The binder covers a patch of short strands and loops, edged by a helix and the N-terminus, on a bacterial gamma-butyrobetaine hydroxylase-like N-terminal domain-containing protein.

The target's sequence: MILPQNIELTDPQTIRVEWRDGHLSLFSSRTLRLQCPCASCVNEWTGERTVREETIPADIRPTSWSLVGQYALAIGFSDGHNTGIYSFDLLRDLCPCDLCREERL

The starting design, a 68-residue minibinder: GPPRPFLFVDDGRVRIMNADGTFNVQPLKDDYIQVILDTLDEQADFDLSPEQRALLDRSRAELRARLQ

Predicted starting complex, target first:
């Protein structure tokens, strides 16, 4: 089971997550915004992503975060979008590091 | 009152409703069942509508049945 130990908004476009297993994830704000799982960004019935890449600023920043129990991270963004709730499992699957990318291949 | 997301389980998936009615939907994964039950137990102390209470109770029952 994957749980965070520390979460920081660093460098205006990065979300830093230290996991309890010692792993470190450095998420691009733009990547998380494009992968937002909320029903405004993904059709819940078809799974089709409805958010358009060209509408997301290249310099988008996270502006806030909060926890939903020990299950998920809610993130607000500088474009005013604040409805995204990322399970920790989803966040770990989105980790861009070489080890996590190798596990997805 | 202060807006809090409301989590429940429906159709084998985890649903989280924001105060504005927007849903987030994620797959239900077996290794997260206990964490989700703990979250549901925390929500039992919220001021829930009758509909939310019914969703909470059904979610807890479904997840407990999956723990064997």
């Amino acid at each position: 089971m994957i749980l965070p130990q520390n979460i920081e908004l660093t460098d205006p476009q990065t979300i830093r997550v230290e996991w309890r297993d010692g792993h470190l994830s450095l998420f691009s704000s733009r990547t998380l915004r494009l992968q937002c799982p909320c029903a405004s960004c993904v059709n819940e019935w078809t799974g089709e992503r409805t958010v358009r890449e060209e509408t997301i600023p290249a310099d988008i920043r996270p502006t806030s975060w909060s926890l939903v129990g020990q299950y998920a991270l809610a993130i607000g963004f500088s474009d005013g979008h604040n409805t995204g709730i990322y399970s920790f499992d989803l966040l770990r699957d989105l980790c861009p590091c070489d080890l996590c990318r190798e596990e997805r291949l | 009152g202060p807006p809090r997301p409301f989590l429940f389980v429906d159709d084998g998936r985890v649903r989280i409703m924001n105060a504005d009615g927007t849903f987030n939907v994620q797959p239900l994964k077996d290794d997260y069942i206990q964490v989700i039950l703990d979250t549901l137990d925390e929500q039992a102390d919220f001021d829930l509508s009758p509909e939310q209470r019914a969703l909470l109770d059904r979610s807890r029952a479904e997840l407990r049945a999956r723990l064997q």

Nothing here has been made or tested, so every structure and outcome is a computed prediction. Each mutant is built on the incumbent, the best design so far, and compared with it. All mutations are in the binder.

## L7S, N18T and I36Q

The binder's strand residue L7 and helix residue I36 rest on target Y71, while N18 hydrogen-bonds to target T83's backbone. Are L7S, N18T and I36Q bad news for binding?

Yes, predicted binding suffers badly, and the mutant cannot be placed reliably. Polar side chains probably make poor cover for the tyrosine ring, though N18T may share the blame.

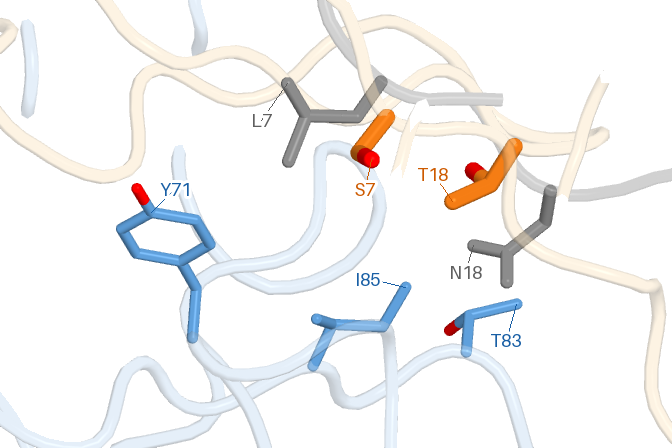
N18T and L7S near target Y71, T83 and I85, with old side chains gray, new ones orange and target residues blue. These views use one predicted model apiece and draw its polar contacts as dashes; the text counts only contacts that most of the models share.

## T22R and Y32H

On the binder's third strand, T22 touches target C38 and T83. Its helix residue Y32 contacts target M1, Y71 and D89 and hydrogen-bonds to I2's backbone. Is binding lost with T22R and Y32H?

Yes, predicted binding declines. H32 trades the I2 bond for one to D89, and R22 loses C38. Binder N18 and N24 each lose a backbone hydrogen bond, suggesting a loosened strand edge.

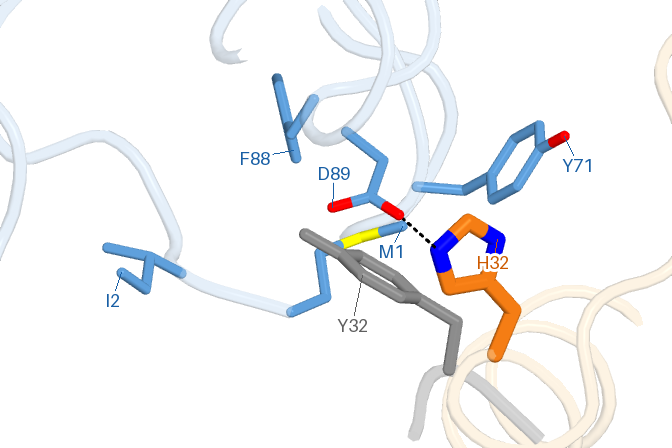
Y32H with target M1, I2, Y71, F88 and D89.

## R15K and T22Q

Binder R15, on the second strand, forms a salt bridge with target E44, and T22 lies against target C38 and T83. Does the R15K/T22Q mutant outperform the incumbent?

No, it is predicted to underperform. K15 keeps the charge but loses the bridge, and Q22 bonds to target S40 instead. Despite new contacts elsewhere, binder N18, F23 and N24 lose backbone hydrogen bonds, which may be the greater cost.

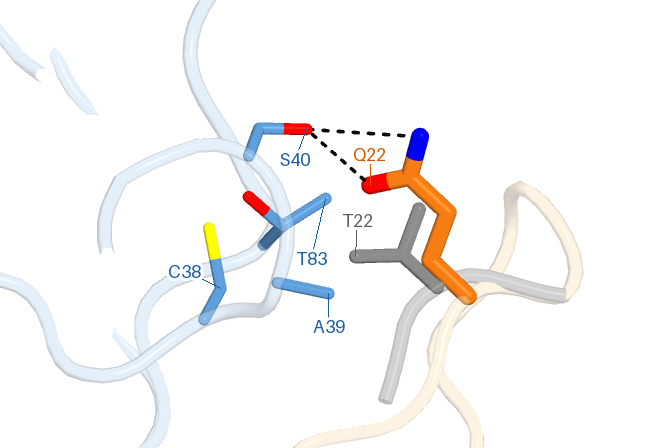
T22Q with target C38, A39, S40 and T83.

## L7F, D31E and E42Q

Binder L7 leans on target Y71, while helix residues D31 and E42 only graze target M1 and G69. Do L7F, D31E and E42Q spell trouble?

Yes, predicted binding falls sharply, with no dependable pose. Phenylalanine may fit poorly beside Y71, but its effect is not isolated.

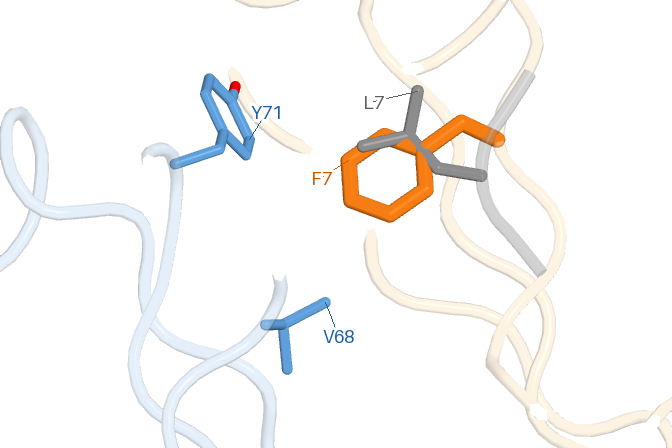
L7F with target V68 and Y71.

## V35M

From the binder's first helix, V35 contacts target M1, Q70 and Y71. Does V35M cost any binding?

Yes, predicted binding drops. Methionine reaches target L3 too, but binder Y32 loses Y71 and swaps its I2 bond for one to D89. The longer side chain seems to disturb its neighbor.

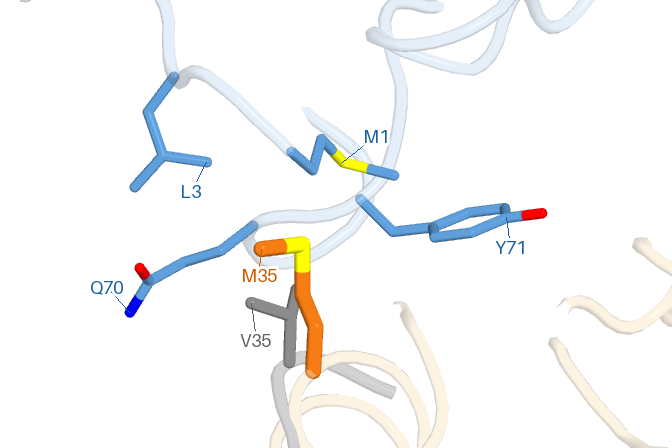
V35M with target M1, L3, Q70 and Y71.

## N18Y and D31V

Binder N18 hydrogen-bonds to target T83's backbone, and D31 brushes target M1. Would it be fair to say that N18Y with D31V beats the incumbent?

No, the prediction is far worse, leaving no trustworthy pose. A bulky ring probably cannot reproduce the amide's short reach to the backbone.

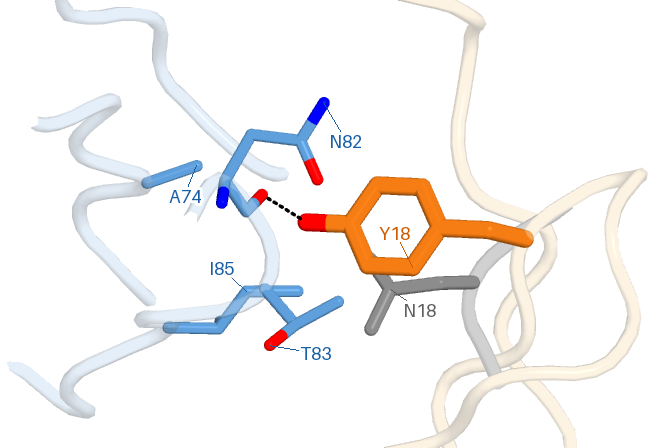
N18Y with target A74, N82, T83 and I85.

## P27W and V35W

P27, on the binder's third strand, skims target Y71, and V35 sits against target M1, Q70 and Y71. Are P27W and V35W bad news?

Yes, predicted binding suffers heavily, and no convincing complex emerges. Two tryptophans may overcrowd the space around Y71.

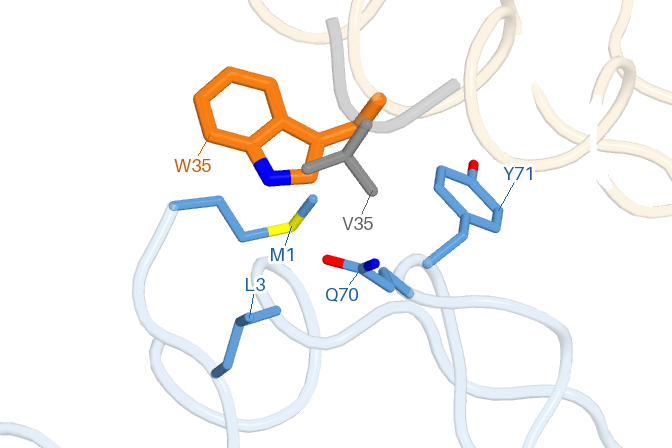
V35W with target M1, L3, Q70 and Y71.

## Q26H

Binder Q26, on the third strand, hydrogen-bonds to target I85's backbone and touches S87. Is binding lost with Q26H?

No, the prediction shows a gain, and this mutant becomes the incumbent. H26 keeps those contacts, lies against Y71 and I85, and hydrogen-bonds to Y71, although binder I16 loses that tyrosine. A flat, polar ring seems to suit a spot offering both hydrophobic surface and hydrogen-bond partners.

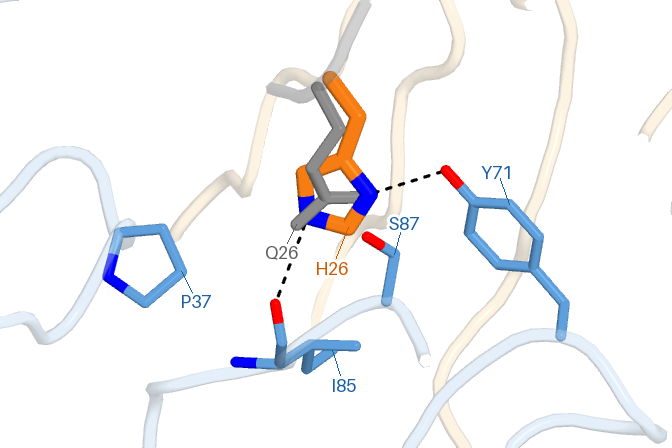
Q26H with target P37, Y71, I85 and S87.

## D20S and T39K

The binder's loop residue D20 hardly reaches target T83, while helix residue T39 sits against target V68 and G69. Does the D20S/T39K mutant outdo the incumbent?

No, it is predicted to do far worse and has no reliable placement. Glycine lets a helix approach closely, perhaps leaving little room for lysine.

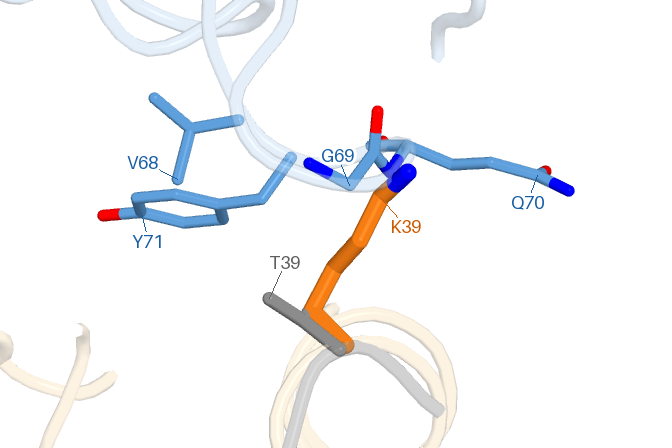
T39K, overlaid on the earlier design's pose, with target V68, G69, Q70 and Y71.

## I16M, N24F and V25N

In the binder's sheet, I16 touches target I85, V25 grazes target E44, and N24 hydrogen-bonds to the backbones of target C38, T83 and I85. Do I16M, N24F and V25N hurt?

Yes, predicted binding falls steeply, and the pose is uncertain. N24F is the likeliest cause, since phenylalanine cannot supply those hydrogen bonds.

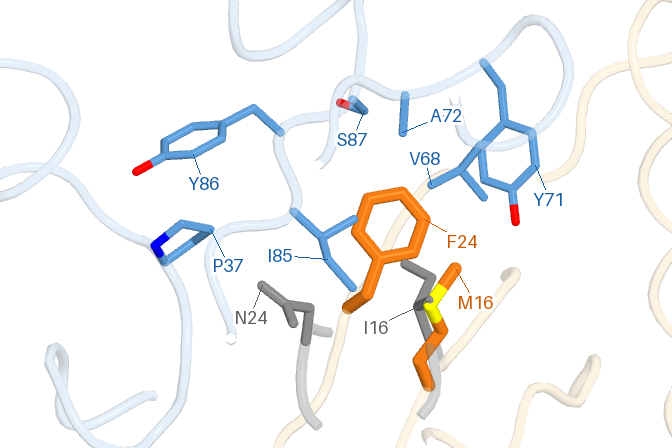
N24F and I16M with target P37, V68, Y71, A72, I85, Y86 and S87.

## R13G, V35M and T39R

The binder's strand residue R13 just brushes target E44. V35 meets target M1, Q70 and Y71, and T39 meets V68 and G69. Is binding given up with R13G, V35M and T39R?

Yes, the predicted loss is large, with no credible pose. V35M already fared poorly alone, arginine may crowd the helix further, and glycine could destabilize the strand.

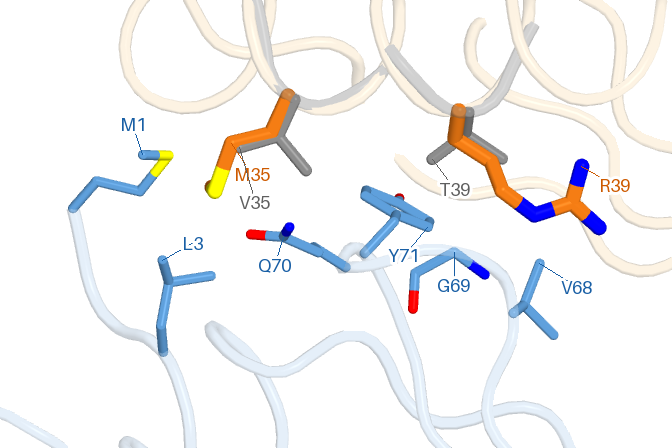
V35M and T39R, overlaid on the earlier design's pose, with target M1, L3, V68, G69, Q70 and Y71.

## P5L, N18L and N24D

The binder's loop residue P5 rests on target V68 and I85, while N18 and N24 hydrogen-bond to the target's backbone. Can P5L, N18L and N24D together surpass the incumbent?

No, the prediction is much poorer, and the pose unresolved. Neither leucine nor charged aspartate has a side-chain hydrogen-bond donor, so both asparagines' backbone bonds are probably forfeited.

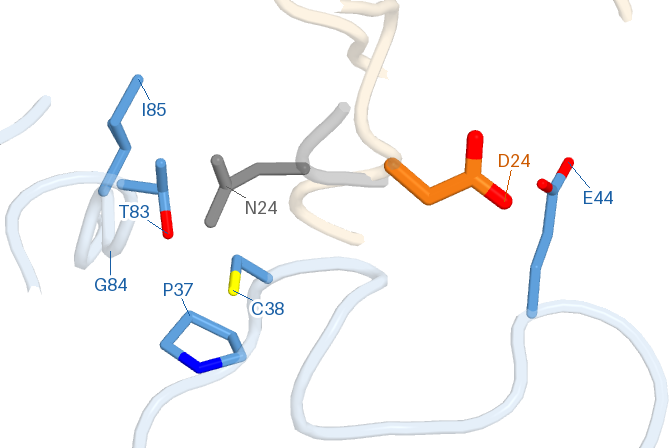
N24D, overlaid on the earlier design's pose, with target P37, C38, E44, T83, G84 and I85.

## Y32E and V35L

Binder Y32 contacts target M1, Y71 and D89, now bonding to D89's backbone, and V35 touches target M1, Q70 and Y71. Are Y32E and V35L bad news?

No, predicted binding rises, and both are carried forward. E32 keeps M1 and Y71 but puts like charge near D89, while L35 trades Y71 for target L3. Binder I16 regains Y71, and H26 gains target P37 and Y86 while losing its Y71 bond and I85 packing. Removing the ring may let the interface resettle, but neither mutation can be credited alone.

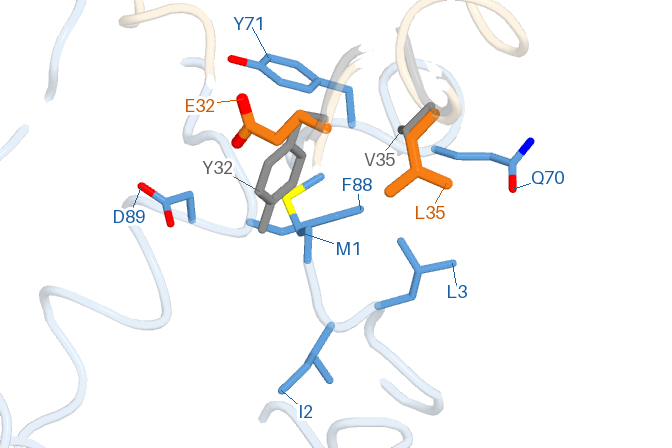
Y32E and V35L with target M1, I2, L3, Q70, Y71, F88 and D89.

## L56A

L56, in the binder's second helix, has no lasting contact with the target. Is binding lost with L56A?

No, predicted binding is about the same, so the incumbent stays. Alanine makes no steady contact either, which probably explains the indifference.

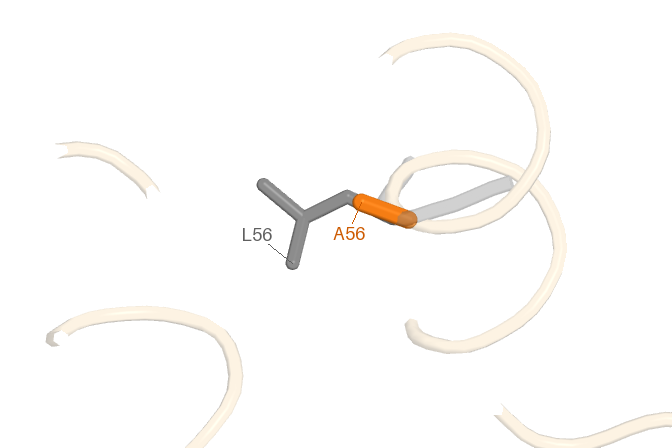
L56A, with no target residue close enough to draw.

## L7V, N24L and T39Y

Binder L7 touches target Y71, N24 bonds to the backbones of target C38, T83 and I85, and T39 now bonds to target Q70's backbone beside G69. Does the L7V/N24L/T39Y mutant outperform the incumbent?

No, it is predicted to fall far short, without a dependable pose. Leucine approximates asparagine's shape but lacks its hydrogen bonds, and tyrosine may be too large at 39.

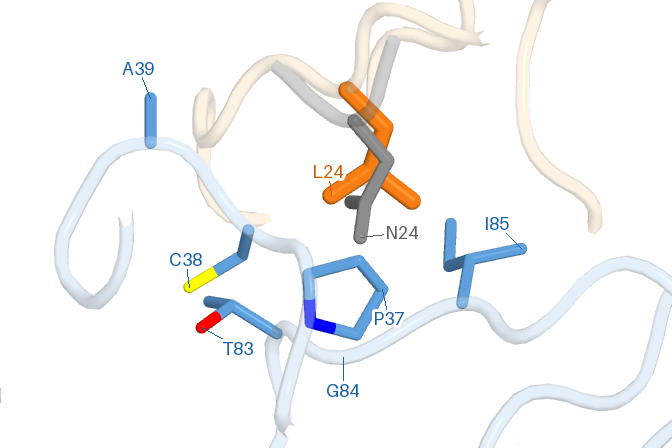
N24L, overlaid on the earlier design's pose, with target P37, C38, A39, T83, G84 and I85.

## D45E

D45, in the binder's first helix, makes no regular contact with the target. Is D45E a setback?

No, the prediction is neutral, and the incumbent remains. Glutamate keeps the charge and likewise stays clear of the target.

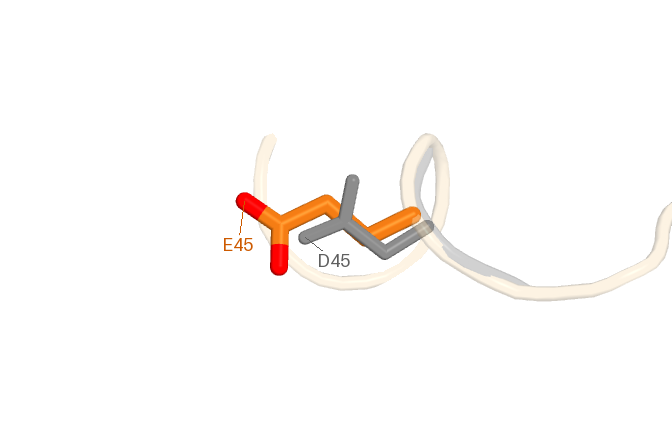
D45E, with no target residue near enough to show.

## E42D

The binder's helix residue E42 lightly touches target G69 and Q70. Does E42D sacrifice binding?

No, predicted binding is essentially preserved, and the incumbent is kept. The shorter aspartate loses that faint contact, which apparently contributes little.

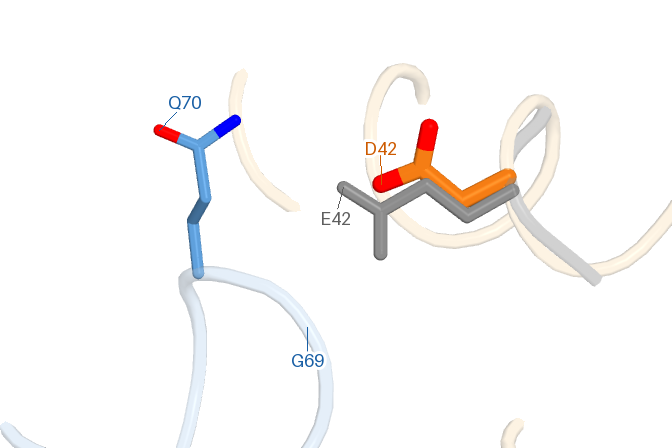
E42D with target G69 and Q70.

## T39L and E42G

Binder T39 sits against target G69 and bonds to Q70's backbone, with E42 at the fringe of both. Do T39L and E42G improve on the incumbent?

No, the prediction is far worse. The pose shifts: L39 moves onto target Y71, and G42 has no steady contact. Binder P5 loses target V68, L7 loses Y71, and D31 loses its bond to M1. Leucine may displace the helix, though glycine could also weaken it.

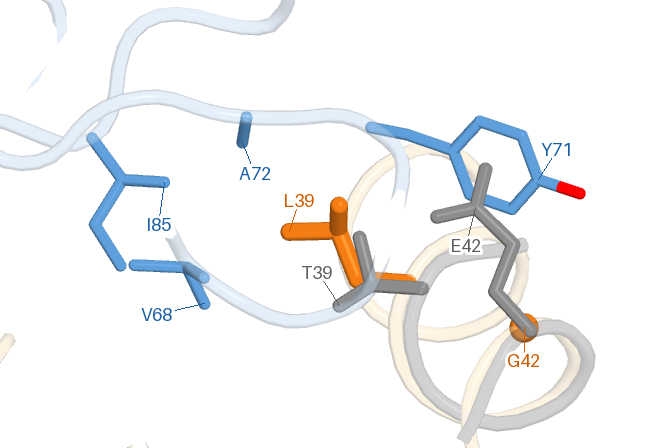
T39L and E42G, with the old binder overlaid on the new pose, beside target V68, Y71, A72 and I85.

## F23V, D31E and L35A

Binder F23 lies against target A39 and pairs with it backbone to backbone. D31 bonds to target M1's backbone, and L35 touches target M1, L3 and Q70. Are F23V, D31E and L35A bad news?

No, predicted binding rises, and all three are kept. V23 retains the backbone bond, and valine generally suits strands. A35 touches only Q70, while E31 loses M1 and adds like charge near target D89. These sparser contacts do not explain the gain.

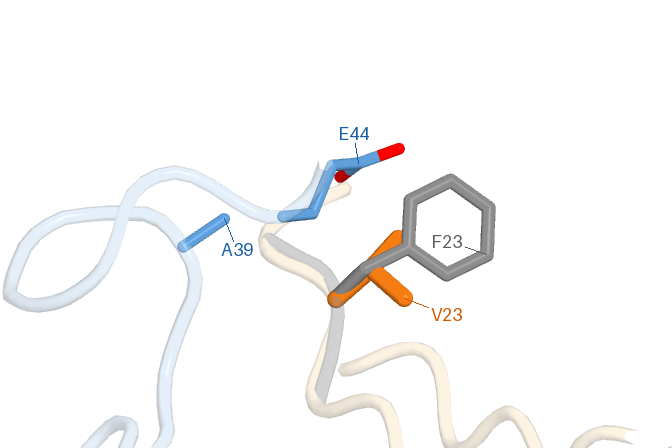
F23V with target A39 and E44.

## What the target wants

The best design carries F23V, Q26H, D31E, Y32E and V35A relative to the start. It is predicted to bind far better, with a confidently modelled interface.

Its sequence: GPPRPFLFVDDGRVRIMNADGTVNVHPLKDEEIQAILDTLDEQADFDLSPEQRALLDRSRAELRARLQ

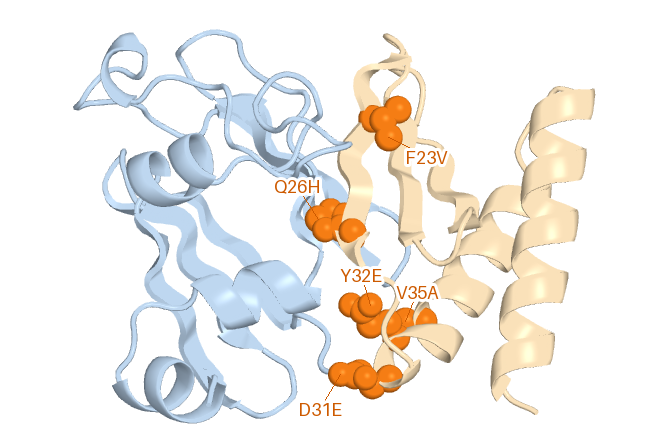
The final complex, with the target pale blue, the binder pale orange and side chains that differ from the start as orange spheres.

The predictions favor hydrophobic cover for target V68, Y71 and I85, supplied by binder P5, L7, V14, I16 and I36. They also favor hydrogen bonds to the target's backbone, from the amides of binder N18 and N24 and the main chain at 23. Histidine at 26, whose ring meets target P37, Y71, Y86 and S87, is the one improvement shown in isolation.

Binder R15 and K29 form salt bridges with target E44 and D89, although acids at 31 and 32 are tolerated near D89. Along the helix, the predictions favor a compact threonine at 39 and accept alanine or leucine at 35 in the combinations tried. Positions 42, 45 and 56 tolerate the single changes made there.

The predictions argue against methionine at 35, larger side chains at 22 or 39, and replacing L7, N18 or N24. Apart from methionine, those warnings come from combined mutations, so each position's share remains an inference.